# Changing an antibody Fv against a Zobellia DUF7079 protein

The starting design is an antibody Fv against a DUF7079 domain-containing protein from Zobellia. Its light chain and heavy CDR3 lie across the target's helices, while heavy CDR2 meets the C-terminal tail.

Target: MKADKKKPKASLGKLPDGSWAGDKSQNVVLEQRLPIWQSISELYLDTELQPHDYHSITRTFLDSGLSLNELKAIDRYEVFPVLKANLINTLGEWRGFDETWLNEECTKHYLKRNKRWFRWKIRFYDYFLFSMRKDHWIEIENRMKDASN

Starting design: VH: EVQLQESGPSLVKPSQTLSLTCSVTGDSVTSKSWSWIRKFPGNKLEYMGYIYSSGSTYYHPSLKSRISITRDTSKNQHYLQLSSVTTEDTATYYCANYNLDYWGEGTLVTVSA VL: DIVLTQSPATLSVTPGDSVSLSCRASQSISFHLHWYQQKSHESPRLLIKYASLLLSGIPSRFSGSGSGTDFTLSINSVETEDFGMYFCQQDYTENATFGGGTKLEIK

Predicted starting complex, target first:
Amino acid sequence: MKADKKKPKASLGKLPDGSWAGDKSQNVVLEQRLPIWQSISELYLDTELQPHDYHSITRTFLDSGLSLNELKAIDRYEVFPVLKANLINTLGEWRGFDETWLNEECTKHYLKRNKRWFRWKIRFYDYFLFSMRKDHWIEIENRMKDASN
Amino acid sequence: EVQLQESGPSLVKPSQTLSLTCSVTGDSVTSKSWSWIRKFPGNKLEYMGYIYSSGSTYYHPSLKSRISITRDTSKNQHYLQLSSVTTEDTATYYCANYNLDYWGEGTLVTVSA
Amino acid sequence: DIVLTQSPATLSVTPGDSVSLSCRASQSISFHLHWYQQKSHESPRLLIKYASLLLSGIPSRFSGSGSGTDFTLSINSVETEDFGMYFCQQDYTENATFGGGTKLEIK
């Protein structure tokens, strides 16, 4: 039998051919994360979000099956560390973030999201910066409540 | 393993109200959100609207004056009503979940005098 | 409403060929583009979510790519069970819309 040759790689992430490297069970979780990371990234754009933007973000969040608390944790620990500079930069991105770059960077933070030192550091920065996307989250929360029992 | 089945009349006269039932098995009608879609002759698909698990509805603007989507928890069903039909409403009608992951079998409704 | 234009309208191929189906949106829909297959006398079946996410149980010969306005469904080495209609669908706005479809038929 030759099944033993499929051992995990040391690294994770999306390969140039669109496939994921490493552990298959973790790659399934990461693949399901991609639309969530992309939707959350819109909260960091230097532009006014329109009703259809909130609709599409909300629809993606509802499709994910994740709770509001889980989605906010993904924002704080997986997306915010990547995009926090765009909140404070006067020349911030307004058109959208490169999909490949965003997915790679969010994957790096996904892999360390549970480390205690990382969580304390990120909570400290987000305490001061969350206000810059708070109104977006309030709108999304209201829309998710309107859709749910 | 959630299954959807449309039912209702296959022939409706112009100016009448088209009423269809979607029976849901394998889940509660209030635990999910549901959509209605129709397919015209010539393979054109039209999204008609949805009902959230909360009971809130959305209808396509072109249908908003004529469409109603409702549900009955005790029968575990949701319903489509389309009033004042014309021959242009002849189509195969499908129910599906909100995100269109899974669809019913569809039911052909012909509007003819 | 956002118009989705699919091309070609009909694609005649021999089993084993590789094909690409195009879907073009009238305005940016980001990654909110989904692909469906509909065989004769069947309901539509979702193949790909969010432009590129292949659903569980769908053969790996199917793949999707694109973002913004231009999207592609690719079938690597078409099999006989793949013939039928293919639709793209957007749900970026509340007025979800479908493309006109591409018929994949045997040559």

Nothing here has been made or tested; all structures and binding effects are predictions. Numbering is sequential along each chain, and residues not marked heavy or light belong to the target. Each step alters the parent sequence, the best design so far.

## Heavy Tyr52 to Ser, heavy Ser54 to Ala

Q: Heavy Tyr52 rests against Ala147, and heavy Ser54 hydrogen-bonds to the backbone of Asp146 and Ala147. Are these changes affinity-enhancing, affinity-reducing or neutral?

A: Strongly affinity-reducing, by prediction, so the parent sequence stays. No reliable binding pose emerges. The smaller side chains may give the tail too little support.

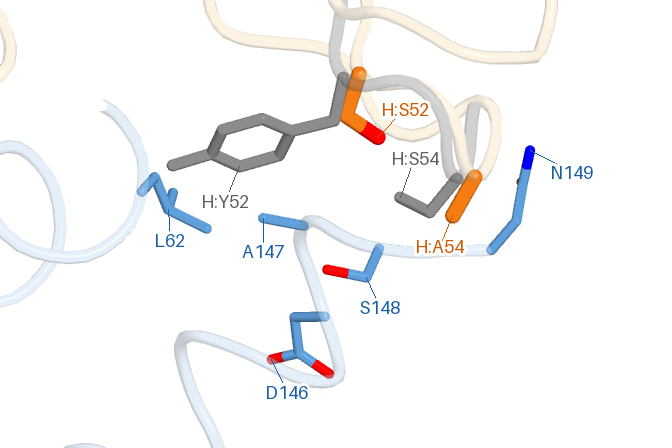
Heavy Tyr52 to Ser and Ser54 to Ala overlaid on the parent pose, with old side chains gray, new ones orange and target residues, including Asp146 and Ala147, blue. Throughout, dashed lines are the polar contacts of just the one model drawn; the text goes by what most predictions agree on, which may be fewer bonds.

## Heavy Ser54 to His, heavy Tyr98 to Asp

Q: Heavy Ser54 holds the tail's backbone, while heavy Tyr98 lies against Arg59 and hydrogen-bonds to it. Would these changes tighten or loosen the grip?

A: Loosen it greatly, in the prediction, and both are dropped. The complex is uncertain, but aspartate may be a poor substitute for a ring that covers arginine's long side chain.

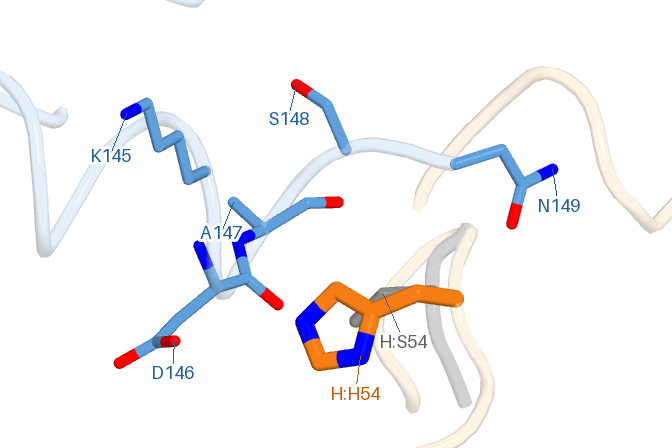
Heavy Ser54 to His overlaid on the parent pose, near Asp146 and Ala147.

## Heavy Tyr52 to His, light Asp91 to Asn

Q: Heavy Tyr52 touches Ala147, and light Asp91 forms a salt bridge with Arg59. Should these changes go into affinity maturation?

A: No; they are predicted to undermine binding badly. There is no dependable structure to explain why, though histidine may be too polar for its place beside the tail.

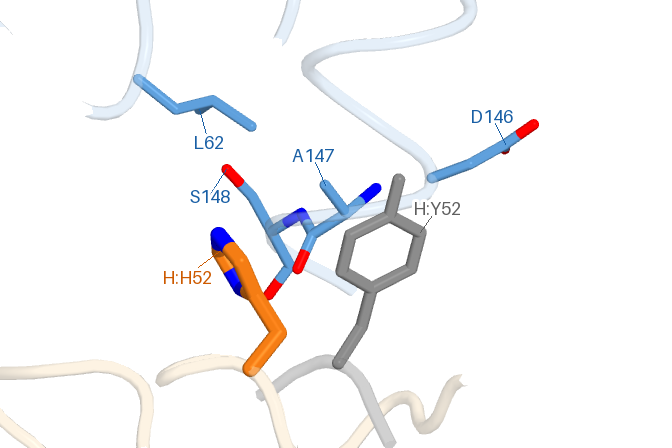
Heavy Tyr52 to His, near Leu62, Asp146 and Ala147.

## Light Ser30 to Thr, light Phe31 to Ser

Q: Light Ser30 grazes Glu42, and light Phe31 sits against Pro35 and Gln38. How should this variant rank against the parent sequence?

A: Far below it in predicted binding, so it is discarded. Its placement is unresolved. Serine probably cannot cover the helix surface as a phenyl ring does.

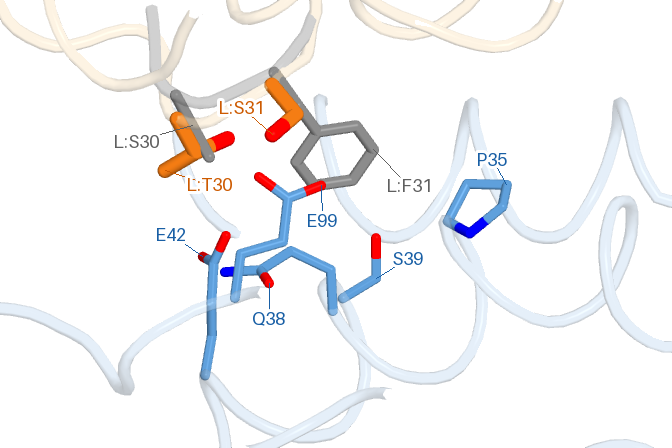
Light Ser30 to Thr and Phe31 to Ser, near Pro35, Gln38 and Glu42.

## Heavy Ser53 to Lys, light His32 to Arg, light Glu94 to Pro

Q: Heavy Ser53 hydrogen-bonds to Ala147's backbone, light His32 touches Ser56, and light Glu94 touches His55. Do these changes enhance affinity, reduce it or leave it alone?

A: They sharply reduce predicted affinity, and the parent sequence stands. Without a trustworthy pose, the contacts neither explain the loss nor single out one change.

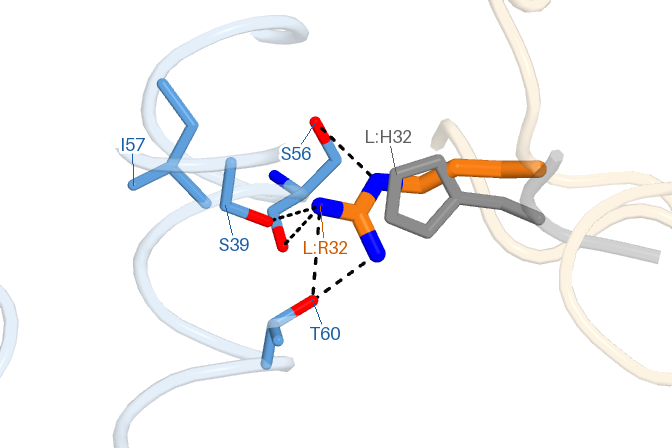
Light His32 to Arg, near Ser39, Ser56 and Thr60.

## Heavy Thr30 to Val, heavy Ser53 to Gly, light Tyr50 to Ile

Q: Heavy Thr30 makes no lasting contact, and heavy Ser53 bonds to Ala147. Light Tyr50 lies on Pro35 and Thr60 and hydrogen-bonds to Asp63. Would the grip tighten or loosen?

A: The modelled grip loosens severely, so nothing is kept. No clear pose forms. One plausible cause is that isoleucine lacks tyrosine's reach and hydroxyl.

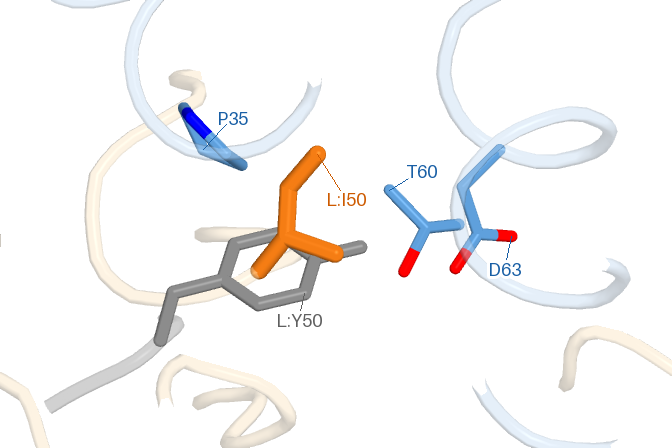
Light Tyr50 to Ile, near Pro35, Thr60 and Asp63.

## Heavy Tyr52 to Ser, light Leu53 to Phe

Q: Heavy Tyr52 meets Ala147, and light Leu53 leans on Glu31. Do these replacements belong in a maturation round?

A: No; predicted binding falls steeply, with no settled pose. Serine may again leave the tail unsupported, though the bulkier phenylalanine could also contribute.

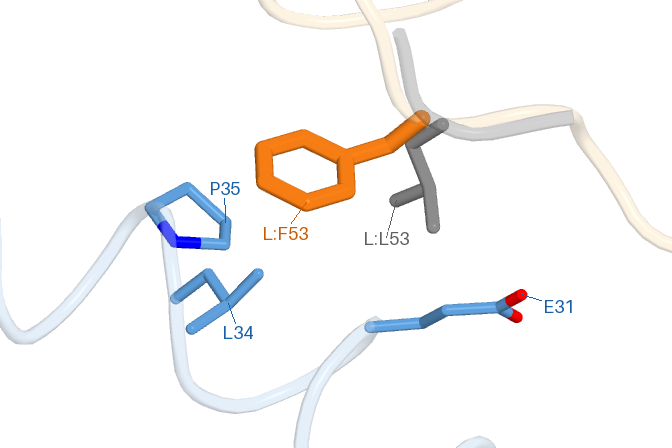
Light Leu53 to Phe, near Glu31, Leu34 and Pro35.

## Heavy Tyr52 to Leu, light Leu53 to Ile, light Glu94 to Pro

Q: The outgoing residues touch Ala147, Glu31 and His55, respectively. Where does this variant rank against the parent sequence?

A: Above it in predicted binding, and all three changes carry forward. Heavy Leu52 touches Asp146 as well as Ala147, light Ile53 adds Pro35, and light Pro94 stays against His55. Hydrogen bonds rearrange: heavy Ser31 and Ser33 gain bonds to the tail, while heavy Ser53 and Ser54 lose theirs to Ala147. Better-fitting nonpolar side chains may explain the gain, and proline may steady its loop.

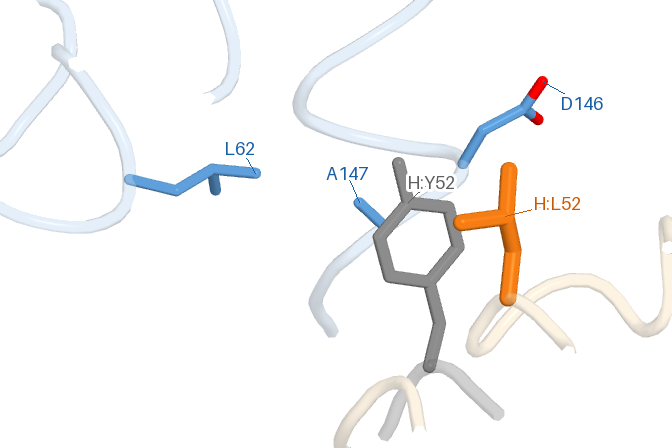
Heavy Tyr52 to Leu, near Leu62, Asp146 and Ala147.

## Heavy Tyr50 to Phe, heavy Asp101 to Glu, light Phe31 to Pro

Q: Heavy Tyr50 brushes His55, heavy Asp101 sits near the similarly charged Asp63, and light Phe31 covers Pro35 and Gln38. Is this set enhancing, reducing or neutral for affinity?

A: Heavily reducing, as computed, so it is set aside. The docking is uncertain. Losing the light Phe31 ring is again a suspect, and glutamate retains the negative charge near Asp63.

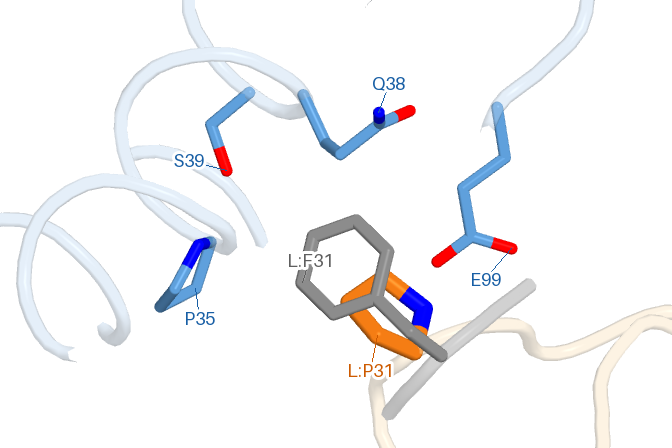
Light Phe31 to Pro overlaid on the parent pose, near Pro35 and Gln38.

## Heavy Lys32 to Tyr, light Lys49 to Tyr, light Tyr50 to Thr

Q: Heavy Lys32 skims Ala147, light Lys49 salt-bridges to Asp63, and light Tyr50 contacts Pro35, Thr60 and Asp63. Would these changes tighten or loosen the hold?

A: Loosen it drastically, by prediction, leaving the parent sequence in place. No convincing complex appears, perhaps because Asp63 loses two polar partners at once.

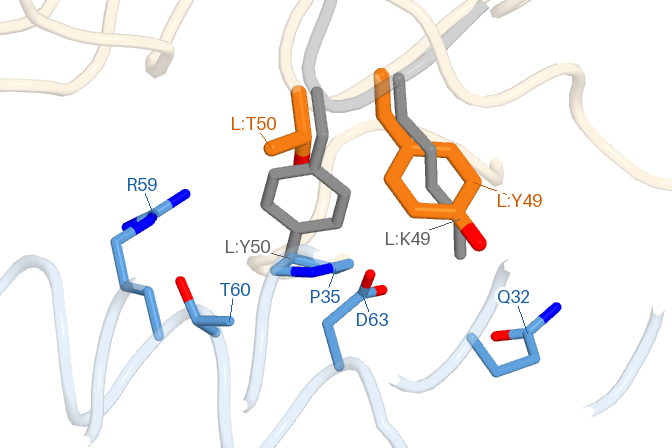
Light Lys49 to Tyr and Tyr50 to Thr overlaid on the parent pose, near Pro35, Thr60 and Asp63.

## Heavy Ser54 to Thr, heavy Tyr98 to Gly, light Tyr50 to Val

Q: Heavy Ser54 bonds to Asp146's backbone, heavy Tyr98 rests on Arg59 and Leu62, and light Tyr50 spans Pro35, Thr60 and Asp63. Should this set advance to maturation?

A: No; it is expected to weaken binding greatly, and no pose is reliable. Removing two aromatic rings probably strips away much of the packing against the helices.

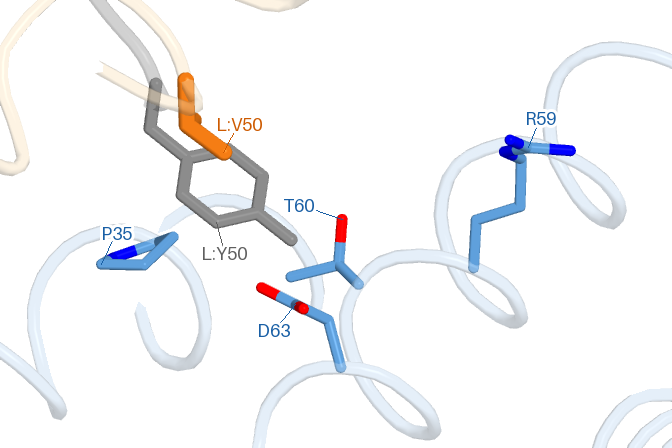
Light Tyr50 to Val overlaid on the parent pose, near Pro35, Thr60 and Asp63.

## Heavy Leu100 to Ile, light His32 to Arg

Q: Heavy Leu100 has no consistent target contact, and light His32 rests on Ser56. How does this variant compare with the parent sequence?

A: It ranks higher in predicted binding and becomes the parent sequence. Light Arg32 hydrogen-bonds to Ser39, Ser56 and Thr60 and forms a salt bridge with Glu42, while heavy Ile100 only grazes Arg59. Arginine's length and hydrogen-bond donors seem to suit this acidic, hydroxyl-rich patch, although neither change is tested alone.

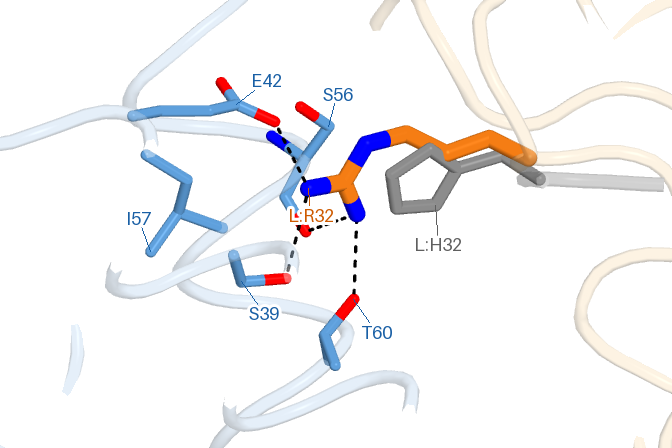
Light His32 to Arg, near Ser39, Glu42, Ser56 and Thr60.

## Heavy Ser53 to Phe, light Tyr50 to Asn, light Pro94 to Gln

Q: Heavy Ser53 touches Ala147 and Ser148 and bonds to Asn149. Light Tyr50 contacts Pro35, Thr60 and Asp63, and light Pro94 meets His55. Are these changes affinity-enhancing, affinity-reducing or neutral?

A: Affinity-reducing, in the prediction, and none is kept. Heavy Phe53 lies along the tail and light Gln94 still meets His55, but light Asn50 retains only Pro35. Light Arg32 leaves Ser39 and Glu42 for Arg59 and Asp63, suggesting that the tyrosine helps organise its neighbours.

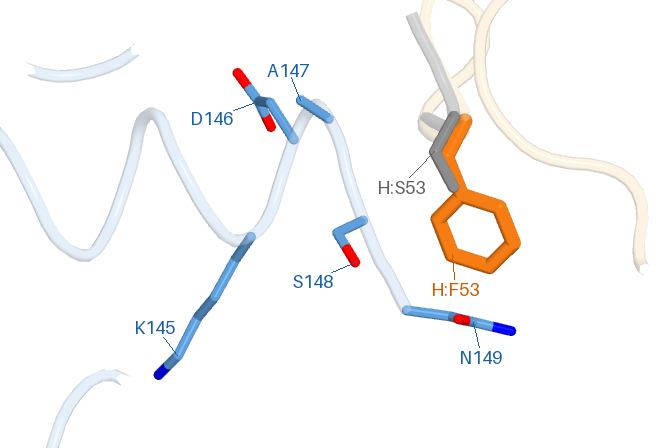
Heavy Ser53 to Phe, near Asp146, Ala147, Ser148 and Asn149.

## Heavy Ser53 to Lys, light Ala51 to Gly, light Asp91 to Gln

Q: Heavy Ser53 contacts Ala147 through Asn149, light Ala51 has no stable target contact, and light Asp91 salt-bridges to Arg59. Would the grip tighten or loosen?

A: The predicted grip tightens, and all three changes are kept. Heavy Lys53 hydrogen-bonds to the backbone of Lys145 and Asp146, and heavy Ser31 and Ser33 bond to Ser148, though some contacts with Asp146 and Ala147 are lost. Light Gln91 rests on Arg59 without a salt bridge. Lysine may suit the exposed carbonyls at the helix end, but its share of the gain is unknown.

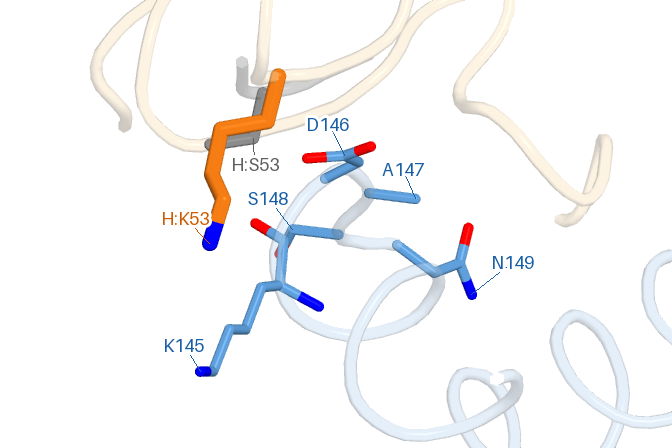
Heavy Ser53 to Lys, near Lys145, Asp146, Ala147 and Ser148.

## What this target wants

The design from that step is the best overall, with a confidently modelled interface and predicted binding far above the start.

Final design: VH: EVQLQESGPSLVKPSQTLSLTCSVTGDSVTSKSWSWIRKFPGNKLEYMGYILKSGSTYYHPSLKSRISITRDTSKNQHYLQLSSVTTEDTATYYCANYNIDYWGEGTLVTVSA VL: DIVLTQSPATLSVTPGDSVSLSCRASQSISFRLHWYQQKSHESPRLLIKYGSILLSGIPSRFSGSGSGTDFTLSINSVETEDFGMYFCQQQYTPNATFGGGTKLEIK

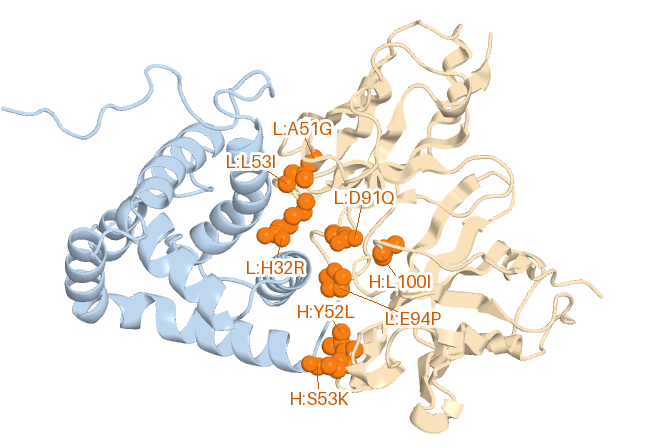
The final complex, with target pale blue, binder pale orange and side chains that differ from the start as orange spheres.

On the helices, the predictions favor aromatic rings: light Phe31 over Pro35 and Gln38, light Tyr50 across Pro35, Thr60 and Asp63, and heavy Tyr98 against Arg59 and Leu62. They also favor positive partners for the acids, light Arg32 for Glu42 and light Lys49 for Asp63, with nonpolar light Ile53 and Pro94 at the edges.

At the tail, they favor leucine at heavy 52, lysine at heavy 53, and backbone hydrogen bonds from heavy Ser31, Ser33 and Ser54.

Context matters. Heavy Lys53, light Arg32 and light Pro94 fare very poorly together on the starting design, yet all appear in the best one. The salt bridge from light 91 to Arg59 is also dispensable there.

Because changes always come in groups, individual lessons remain inferences. Still, the predictions argue against removing those three rings, replacing heavy Ser54, or putting serine or histidine at heavy 52.